Antibody Fv design against a cis-CaaD-like tautomerase domain

The antibody covers a surface of a tautomerase cis-CaaD-like domain-containing protein from the Terrabacteria group, formed by a helix end, the loop after it and neighbouring loops rich in charged residues. All structures and binding outcomes here are computed predictions, not measurements.

Target: MPYYQFTVPTGGATLQHKREIAAAVTKVHSEVTGAPAAYVHCSFAEVPAGSIFVAGEPVDGPRMVGLIRDGRSAEVRGRLIHGIADAWCGLTGDAKESLAIFLHEVPGANVMEDGVILPESADDPGAVH

Starting Fv: VH: QVQLVQSGAEVKKPGASVKVSCKASGYTFIVDIINWVRQAPGQGLEWMGLILPKNGLTNYAQKLQGRVTMTTDTSTSTAYMELRSLRSDDTAVYYCARESDDGRSVYWGQGTLVTVSS VL: DIQMTQSPSSLSASVGDRVTITCKASQNIGYALGWYQQKPGKAPKRLIYSADSLESGVPSRFSGSGSGTEFTLTISNLQPEDFATYYCQQSLGDTWTFGQGTKLEIK

In silico complex, binder last:
Amino acid sequence: MPYYQFTVPTGGATLQHKREIAAAVTKVHSEVTGAPAAYVHCSFAEVPAGSIFVAGEPVDGPRMVGLIRDGRSAEVRGRLIHGIADAWCGLTGDAKESLAIFLHEVPGANVMEDGVILPESADDPGAVH
Amino acid sequence: QVQLVQSGAEVKKPGASVKVSCKASGYTFIVDIINWVRQAPGQGLEWMGLILPKNGLTNYAQKLQGRVTMTTDTSTSTAYMELRSLRSDDTAVYYCARESDDGRSVYWGQGTLVTVSS
Amino acid sequence: DIQMTQSPSSLSASVGDRVTITCKASQNIGYALGWYQQKPGKAPKRLIYSADSLESGVPSRFSGSGSGTEFTLTISNLQPEDFATYYCQQSLGDTWTFGQGTKLEIK
Repeated sequence: MPYYQFTVPTGGATLQHKREIAAAVTKVHSEVTGAPAAYVHCSFAEVPAGSIFVAGEPVDGPRMVGLIRDGRSAEVRGRLIHGIADAWCGLTGDAKESLAIFLHEVPGANVMEDGVILPESADDPGAVH
Repeated sequence: QVQLVQSGAEVKKPGASVKVSCKASGYTFIVDIINWVRQAPGQGLEWMGLILPKNGLTNYAQKLQGRVTMTTDTSTSTAYMELRSLRSDDTAVYYCARESDDGRSVYWGQGTLVTVSS
Repeated sequence: DIQMTQSPSSLSASVGDRVTITCKASQNIGYALGWYQQKPGKAPKRLIYSADSLESGVPSRFSGSGSGTEFTLTISNLQPEDFATYYCQQSLGDTWTFGQGTKLEIK
């Protein structure tokens, strides 16, 4: 955990830079949270042009949904969003206004990695609940 | 409760090898990274490397590359650090430290003194 | 390898004082910095992670700040139990690097 999923229209610059974006997002996650890079997942889902809608109208800009461990502050989540947007746009040349980023917090109990349900982030000695 | 219990103190001669163990309990061993850190007498903390038990992924400090091997035995929830071709400046307390996947939890073993002398 | 340089290497202070320890990274590490306290004969104890996040159970007189390449640990209203050695630690990616340490001694 985390998991960063990109929905990208055919012909968009994001698809031309998948490896670089995955590396940059991984680096941003580690920079912001201090968490090990080994746990960062990225995926890219290509969709036909005209498949993404805002206010009922098609748009060309890509979208990204990120799943992160719960319990990080609003300040940390903001640093993640801005850091990912900066790195992403820096690689593609896209304007930040053309993309959207959505973060969801997920409890460890809702995540399985390598056949193992993740522990809760507050499960250290002395934790309550 | 999370516990990391390390093997006992060792005395070695130069040129020998040492293998320190770190037995984990109270958490899911294969999920979390184990870091190894050493501290020479009167000196600071020196990171040696890490291992991810689930797949055996390792990353070693550059100065120790070629002399260190980190392994795990998931059936016993035990991590191992082996240091070869020992020198007197390898005399140190060796620690294992469990790091959570989100970086918000770190738990340390009690330390293992390794003395290298002729 | 990322190098971490602490200053000062030692300092003397009195109970009730406010002290500041600084740490400089050789490259941009974002917020991937921890602060550790170590007393003689004991394993290190982390006080702060992600540059400014306080560990559970650590008194609020400890605070961290900074990002990128320069970081500060501040200890306000020093208590007798705060006299120890302090280390900064970078945690960017899948590596750790410690600063050389700062010994905080009672004046």

Numbering is sequential along each chain. Antibody residues are marked heavy-chain or light-chain; unmarked residues belong to the target.

1. Heavy-chain Lys54Asn + Asp101Leu + Asp102Gly + light-chain Tyr31Arg alters residues that pair with Asp114, pair with Arg69, touch Arg69 and Arg72, and lie against Val32 and Arg79, respectively. If this goes ahead, the starting design is predicted to remain much the better binder. No reliable pose emerges, plausibly because several anchors go at once.

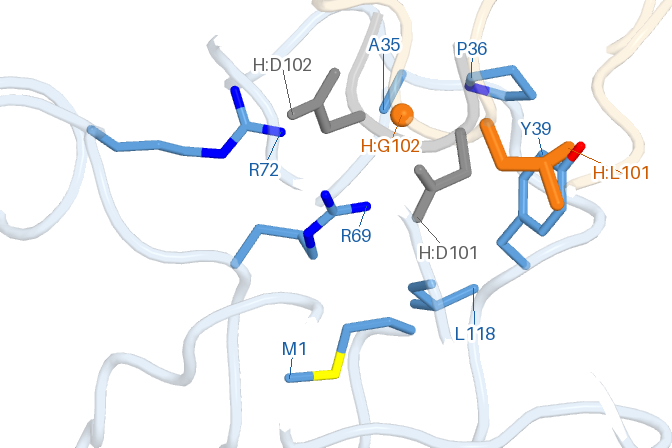
Heavy-chain Asp101Leu + Asp102Gly on the earlier pose near Tyr39, Arg69 and Arg72, with old side chains gray, new ones orange and target residues blue. Each close-up shows one of several predicted models, with close polar atoms joined by dashes; a bond that most other predictions lack is treated as absent in the text.

2. Heavy-chain Gly103Lys + light-chain Gly30Tyr replaces glycines that graze the Gly34–Pro36 loop and Glu31, respectively. Our model suggests that this severely hinders recognition. The complex cannot be placed with confidence; either large side chain may lack room.

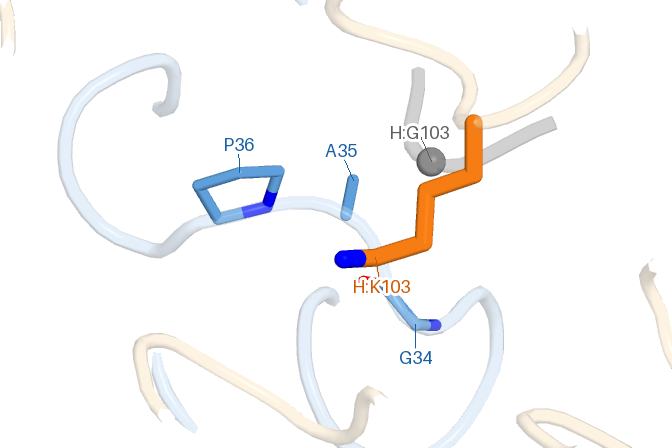
Heavy-chain Gly103Lys beside Gly34, Ala35 and Pro36.

3. Heavy-chain Asp102Leu changes a CDR-H3 residue that rests on Arg69 and hydrogen-bonds through its backbone to Arg72. The variant shows greatly reduced predicted binding. Again there is no dependable pose, and this time a single substitution is responsible. A carboxylate probably suits these arginines far better than a hydrocarbon.

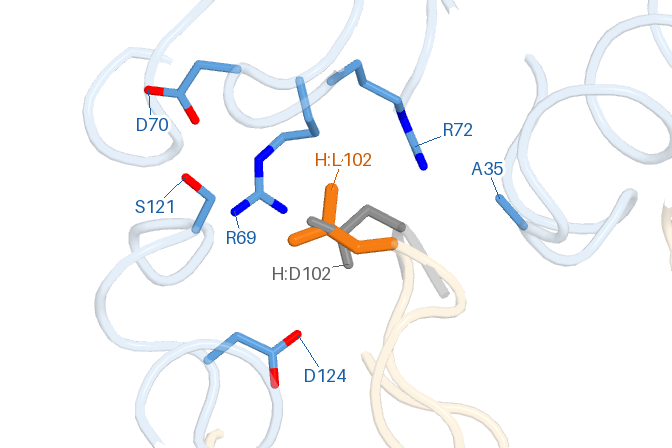
Heavy-chain Asp102Leu near Arg69 and Arg72.

4. Next is heavy-chain Asp101Arg + Gly103Asn + Arg104Phe + light-chain Glu55Gln. The aspartate pairs with Arg69 but sits near Glu113, and the glycine skims the Gly34 loop. The arginine hydrogen-bonds to Asp70, Gly71 and Ser121 but sits near Arg72, while the glutamate has no stable contact. With these changes, the starting design is expected to be outperformed, and all four carry forward. Heavy-chain Arg101 pairs with Glu113 and Asp114, and heavy-chain Asp102 takes over the Arg69 salt bridge. Heavy-chain Asn103 bonds to the Thr33 backbone, and heavy-chain Phe104 lies across Gly71, Arg72 and the C-terminal tail, which light-chain Gln55 brushes. Relief of two like-charge pairings may help, though no substitution can be credited alone.

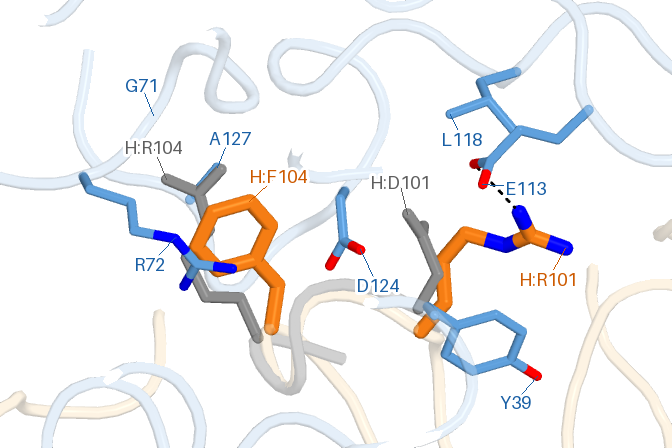
Heavy-chain Arg104Phe + Asp101Arg among Tyr39, Gly71, Arg72 and Glu113.

5. Heavy-chain Asp32Arg + Ser100Gly + Ser105His + light-chain Asn28Arg changes residues with only glancing contacts, to Tyr39, Pro36, Asp124 and Glu31. Our model suggests that this weakens recognition sharply. The histidine reaches Ala127, but neither arginine finds a firm partner, and heavy-chain Phe104 loses Gly126. These small shifts hardly explain so large a drop.

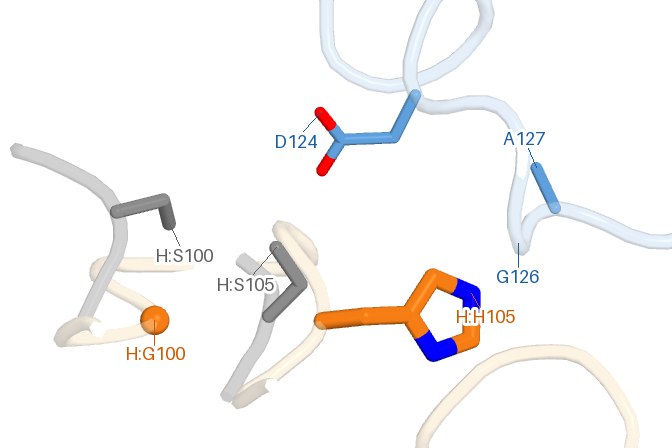
Heavy-chain Ser105His + Ser100Gly near Asp124 and Ala127.

6. Heavy-chain Asp102Gly + Phe104Tyr + light-chain Gly30Asn + Ser56Arg involves the Arg69 salt bridge, the ring over Gly71 and Arg72, a faint Glu31 contact and a hydrogen bond to Pro125. Predicted binding is much reduced. The asparagine bonds to Glu31, but the pose shifts, the salt bridge disappears and the tyrosine misses the tail. Losing the aspartate is a likely contributor, given candidate 3.

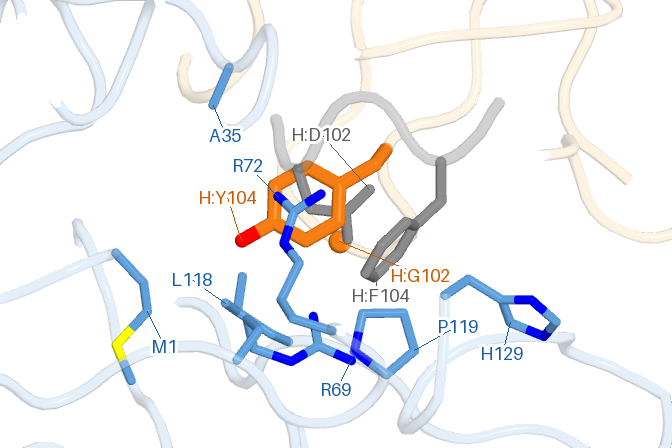
Heavy-chain Phe104Tyr + Asp102Gly near Arg69 and Arg72.

7. Heavy-chain Val31Gly + Arg101Asp + Phe104Lys + light-chain Ser91Arg replaces residues touching, in turn, Tyr39 and Val116, Glu113 and Asp114, Gly71 and Arg72, and the Gly34 backbone. If this goes ahead, the current lead is predicted to stay far ahead. The new arginine keeps the Gly34 bond, but the glycine loses Val116, the aspartate faces Glu113 again and the lysine packs only against Asp123. Lost packing and renewed repulsion probably combine.

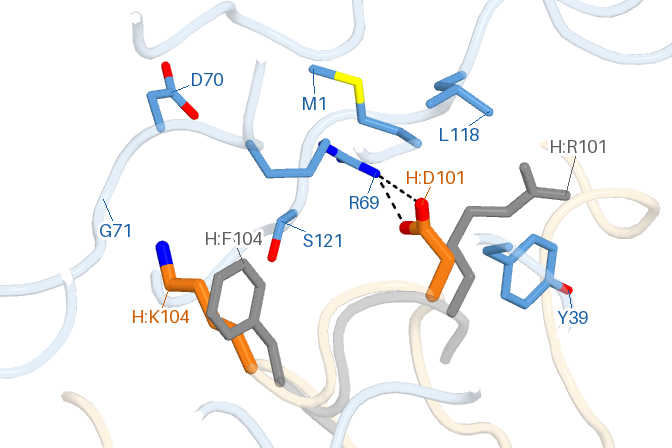
Heavy-chain Phe104Lys + Arg101Asp near Tyr39, Arg69 and Gly71.

8. Heavy-chain Ser100Thr + Phe104Ile changes a serine grazing Pro36 and Asp124, and the ring spanning Gly71, Arg72 and the tail. Our model suggests that this hinders recognition. The threonine stays marginal, the isoleucine scarcely reaches the target, and heavy-chain Ile33 loses Tyr39. Hydrophobicity alone may not replace a broad, flat ring.

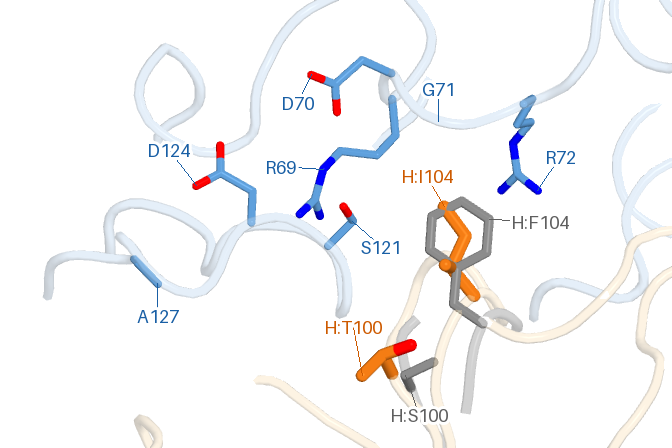
Heavy-chain Ser100Thr + Phe104Ile near Gly71, Arg72 and Asp124.

9. Light-chain Tyr49Phe removes the hydroxyl from a framework residue that packs against Gly126 and hydrogen-bonds to its backbone. The variant shows essentially unchanged predicted binding, and the current lead stays. The ring still packs, while this bond and one from light-chain Ser56 to Pro125 are lost. Both appear dispensable.

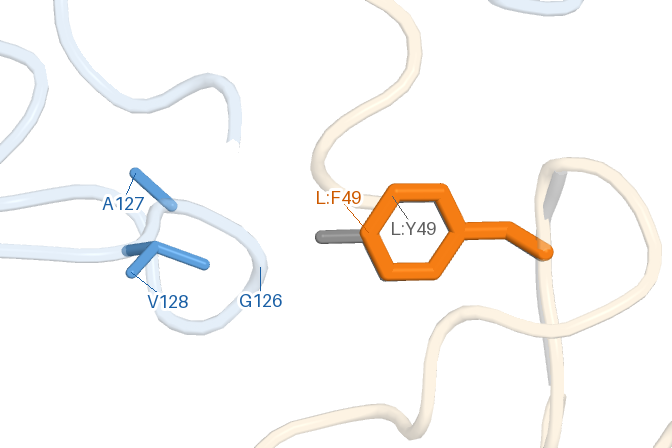
Light-chain Tyr49Phe beside Gly126.

10. Heavy-chain Phe104Arg + light-chain Gly93Asp exchanges the ring over Gly71 and Arg72, and a glycine brushing Ser30, Pro36 and Ala37. The current lead is expected to remain the better binder. The aspartate pairs with Lys27 and the arginine regains its hydrogen bonds, but it sits close to Arg69 and Arg72, and heavy-chain Asp102 loses its salt bridge. Crowded positive charge may outweigh the gains.

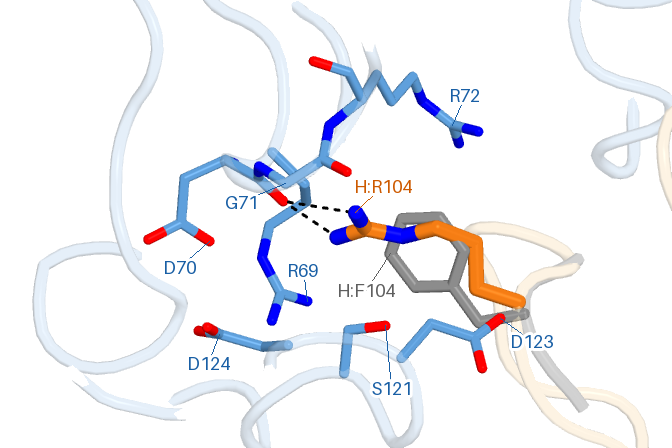
Heavy-chain Phe104Arg near Arg69, Gly71, Arg72 and Ser121.

11. Heavy-chain Arg101Asn + light-chain Ser56Ile replaces the partner of Glu113 and Asp114, and a serine bonded to Pro125. Our model suggests little effect on recognition, so the current lead stands. The pose shifts: the asparagine hydrogen-bonds to Met1 and Glu113, heavy-chain Lys54 pairs with Glu113, and the isoleucine only skims Val128. A neutral hydrogen-bond donor apparently can stand in for the arginine.

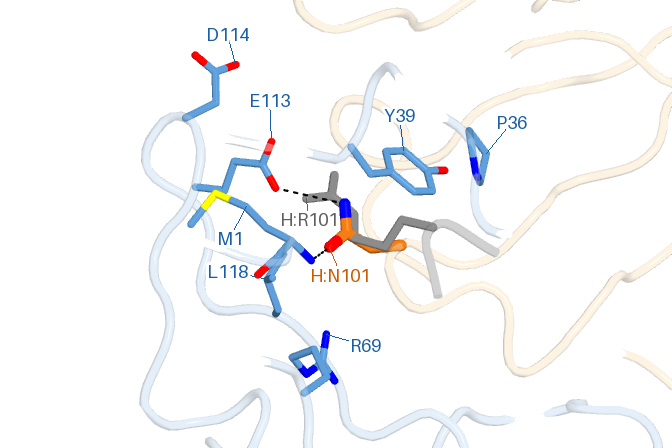
Heavy-chain Arg101Asn near Met1, Glu113 and Asp114.

12. Heavy-chain Ile33Ala shortens a CDR-H1 side chain lying against Pro36 and Tyr39. The variant shows improved predicted binding and becomes the current lead. The backbone bond to Tyr39 survives, heavy-chain Lys54 now packs against that ring, and heavy-chain Val31 trades its Tyr39 bond and Val116 contact for Leu118 and Pro119. Less bulk probably lets the neighbours settle more closely.

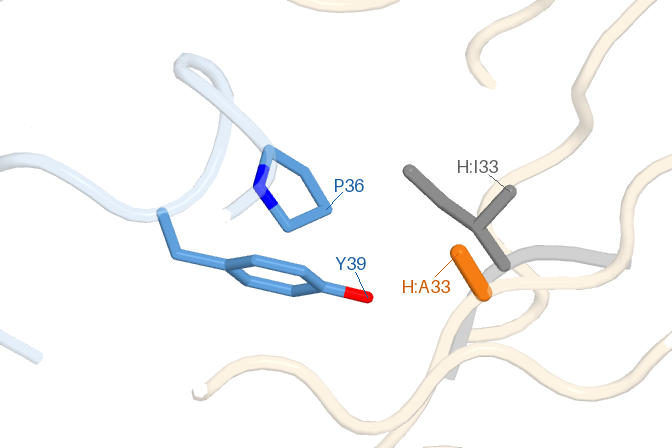
Heavy-chain Ile33Ala beside Pro36 and Tyr39.

13. Light-chain Ile29Arg changes a residue that only just reaches Glu31. If it goes ahead, the current lead is predicted to remain the better binder. No salt bridge forms, and heavy-chain contacts with Tyr39, Leu118 and Pro119 are lost. The effect seems indirect; the isoleucine may support CDR-L1 from within.

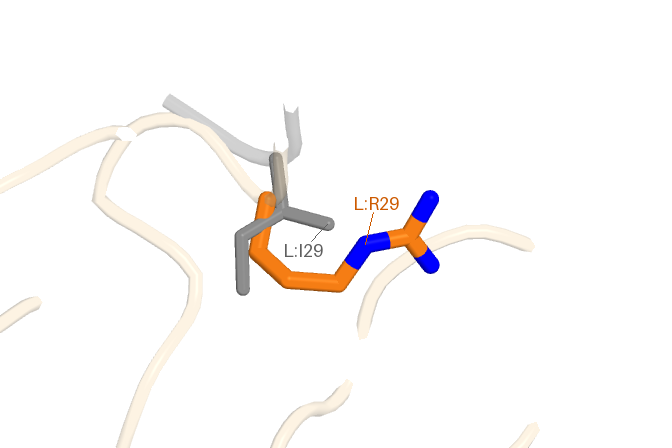
Light-chain Ile29Arg, with no target residue close enough to draw.

14. Heavy-chain Glu99Gln + Ser100Thr alters a glutamate resting on Pro36 and a serine that barely meets the target. Our model suggests that this enhances recognition, and both carry forward. The glutamine keeps Pro36 and adds a hydrogen bond to the Gly34 backbone, while the threonine remains peripheral. An amide can donate to a backbone carbonyl where a carboxylate cannot, a plausible explanation, though neither substitution is tested alone.

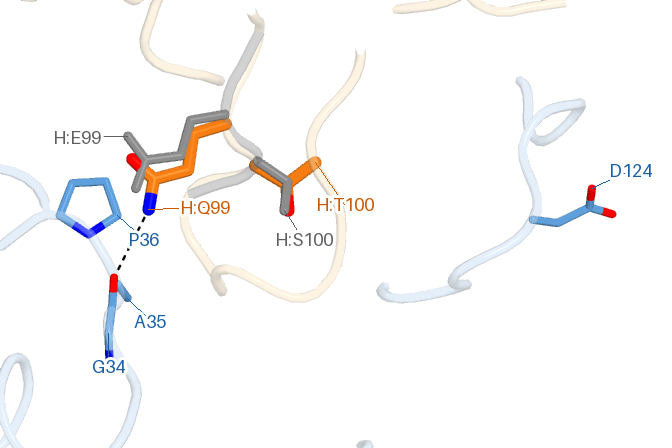
Heavy-chain Glu99Gln + Ser100Thr near Gly34 and Pro36.

15. Heavy-chain Leu52Gly + light-chain Asn28Asp + Ser91Tyr + Asp94Glu changes, in turn, packing against Ala38 and Tyr39, a faint Glu31 contact, a bond to Gly34, and bonds to the Ala37 and Ala38 backbone. Predicted binding is greatly reduced. The glycine and new aspartate hold no stable contact, the tyrosine packs without bonding, and the glutamate bonds only to Ala37. Together these losses probably loosen the grip on the loop.

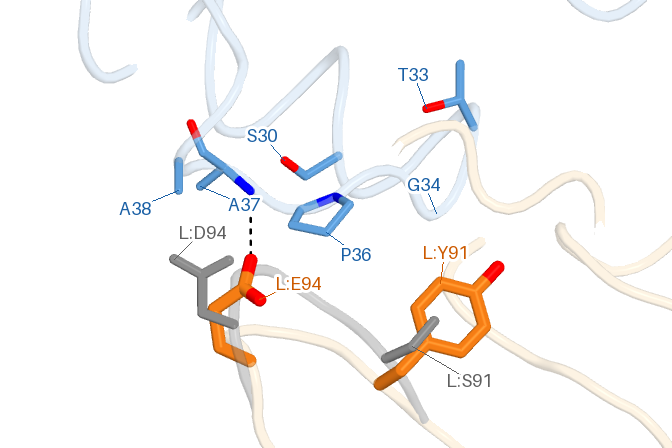
Light-chain Asp94Glu + Ser91Tyr near Gly34, Ala37 and Ala38.

Candidate 14 is the best overall, with a confidently modelled interface and far better predicted binding than the start. It carries heavy-chain Ile33Ala + Glu99Gln + Ser100Thr + Asp101Arg + Gly103Asn + Arg104Phe + light-chain Glu55Gln.

Final Fv: VH: QVQLVQSGAEVKKPGASVKVSCKASGYTFIVDAINWVRQAPGQGLEWMGLILPKNGLTNYAQKLQGRVTMTTDTSTSTAYMELRSLRSDDTAVYYCARQTRDNFSVYWGQGTLVTVSS VL: DIQMTQSPSSLSASVGDRVTITCKASQNIGYALGWYQQKPGKAPKRLIYSADSLQSGVPSRFSGSGSGTEFTLTISNLQPEDFATYYCQQSLGDTWTFGQGTKLEIK

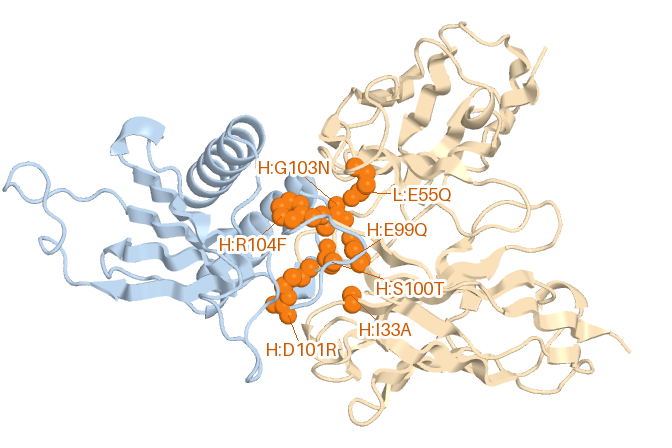
The final complex, with the target pale blue, the antibody pale orange and side chains that differ from the start as orange spheres.

The predictions favor a binder that hydrogen-bonds to the exposed backbone from Thr33 to Ala38, using amides at heavy-chain 99 and 103 and short polar residues at light-chain 50, 91 and 94. Around Tyr39 they favor a small residue at heavy-chain 33, with heavy-chain Leu52 retained for packing.

The charged patches appear to want aspartate at heavy-chain 102 for Arg69, arginine or a neutral donor at heavy-chain 101 for Glu113, and phenylalanine at heavy-chain 104 over Gly71 and Arg72. Heavy-chain Lys54 on Asp114, and light-chain Tyr31 and Asp52 on Arg79, persist too, though none is tested alone. Hydrogen bonds to Pro125 and Gly126 seem optional. The predictions argue against losing heavy-chain Asp102, placing like charges beside Glu113 or Arg72, and adding arginines to CDR-L1.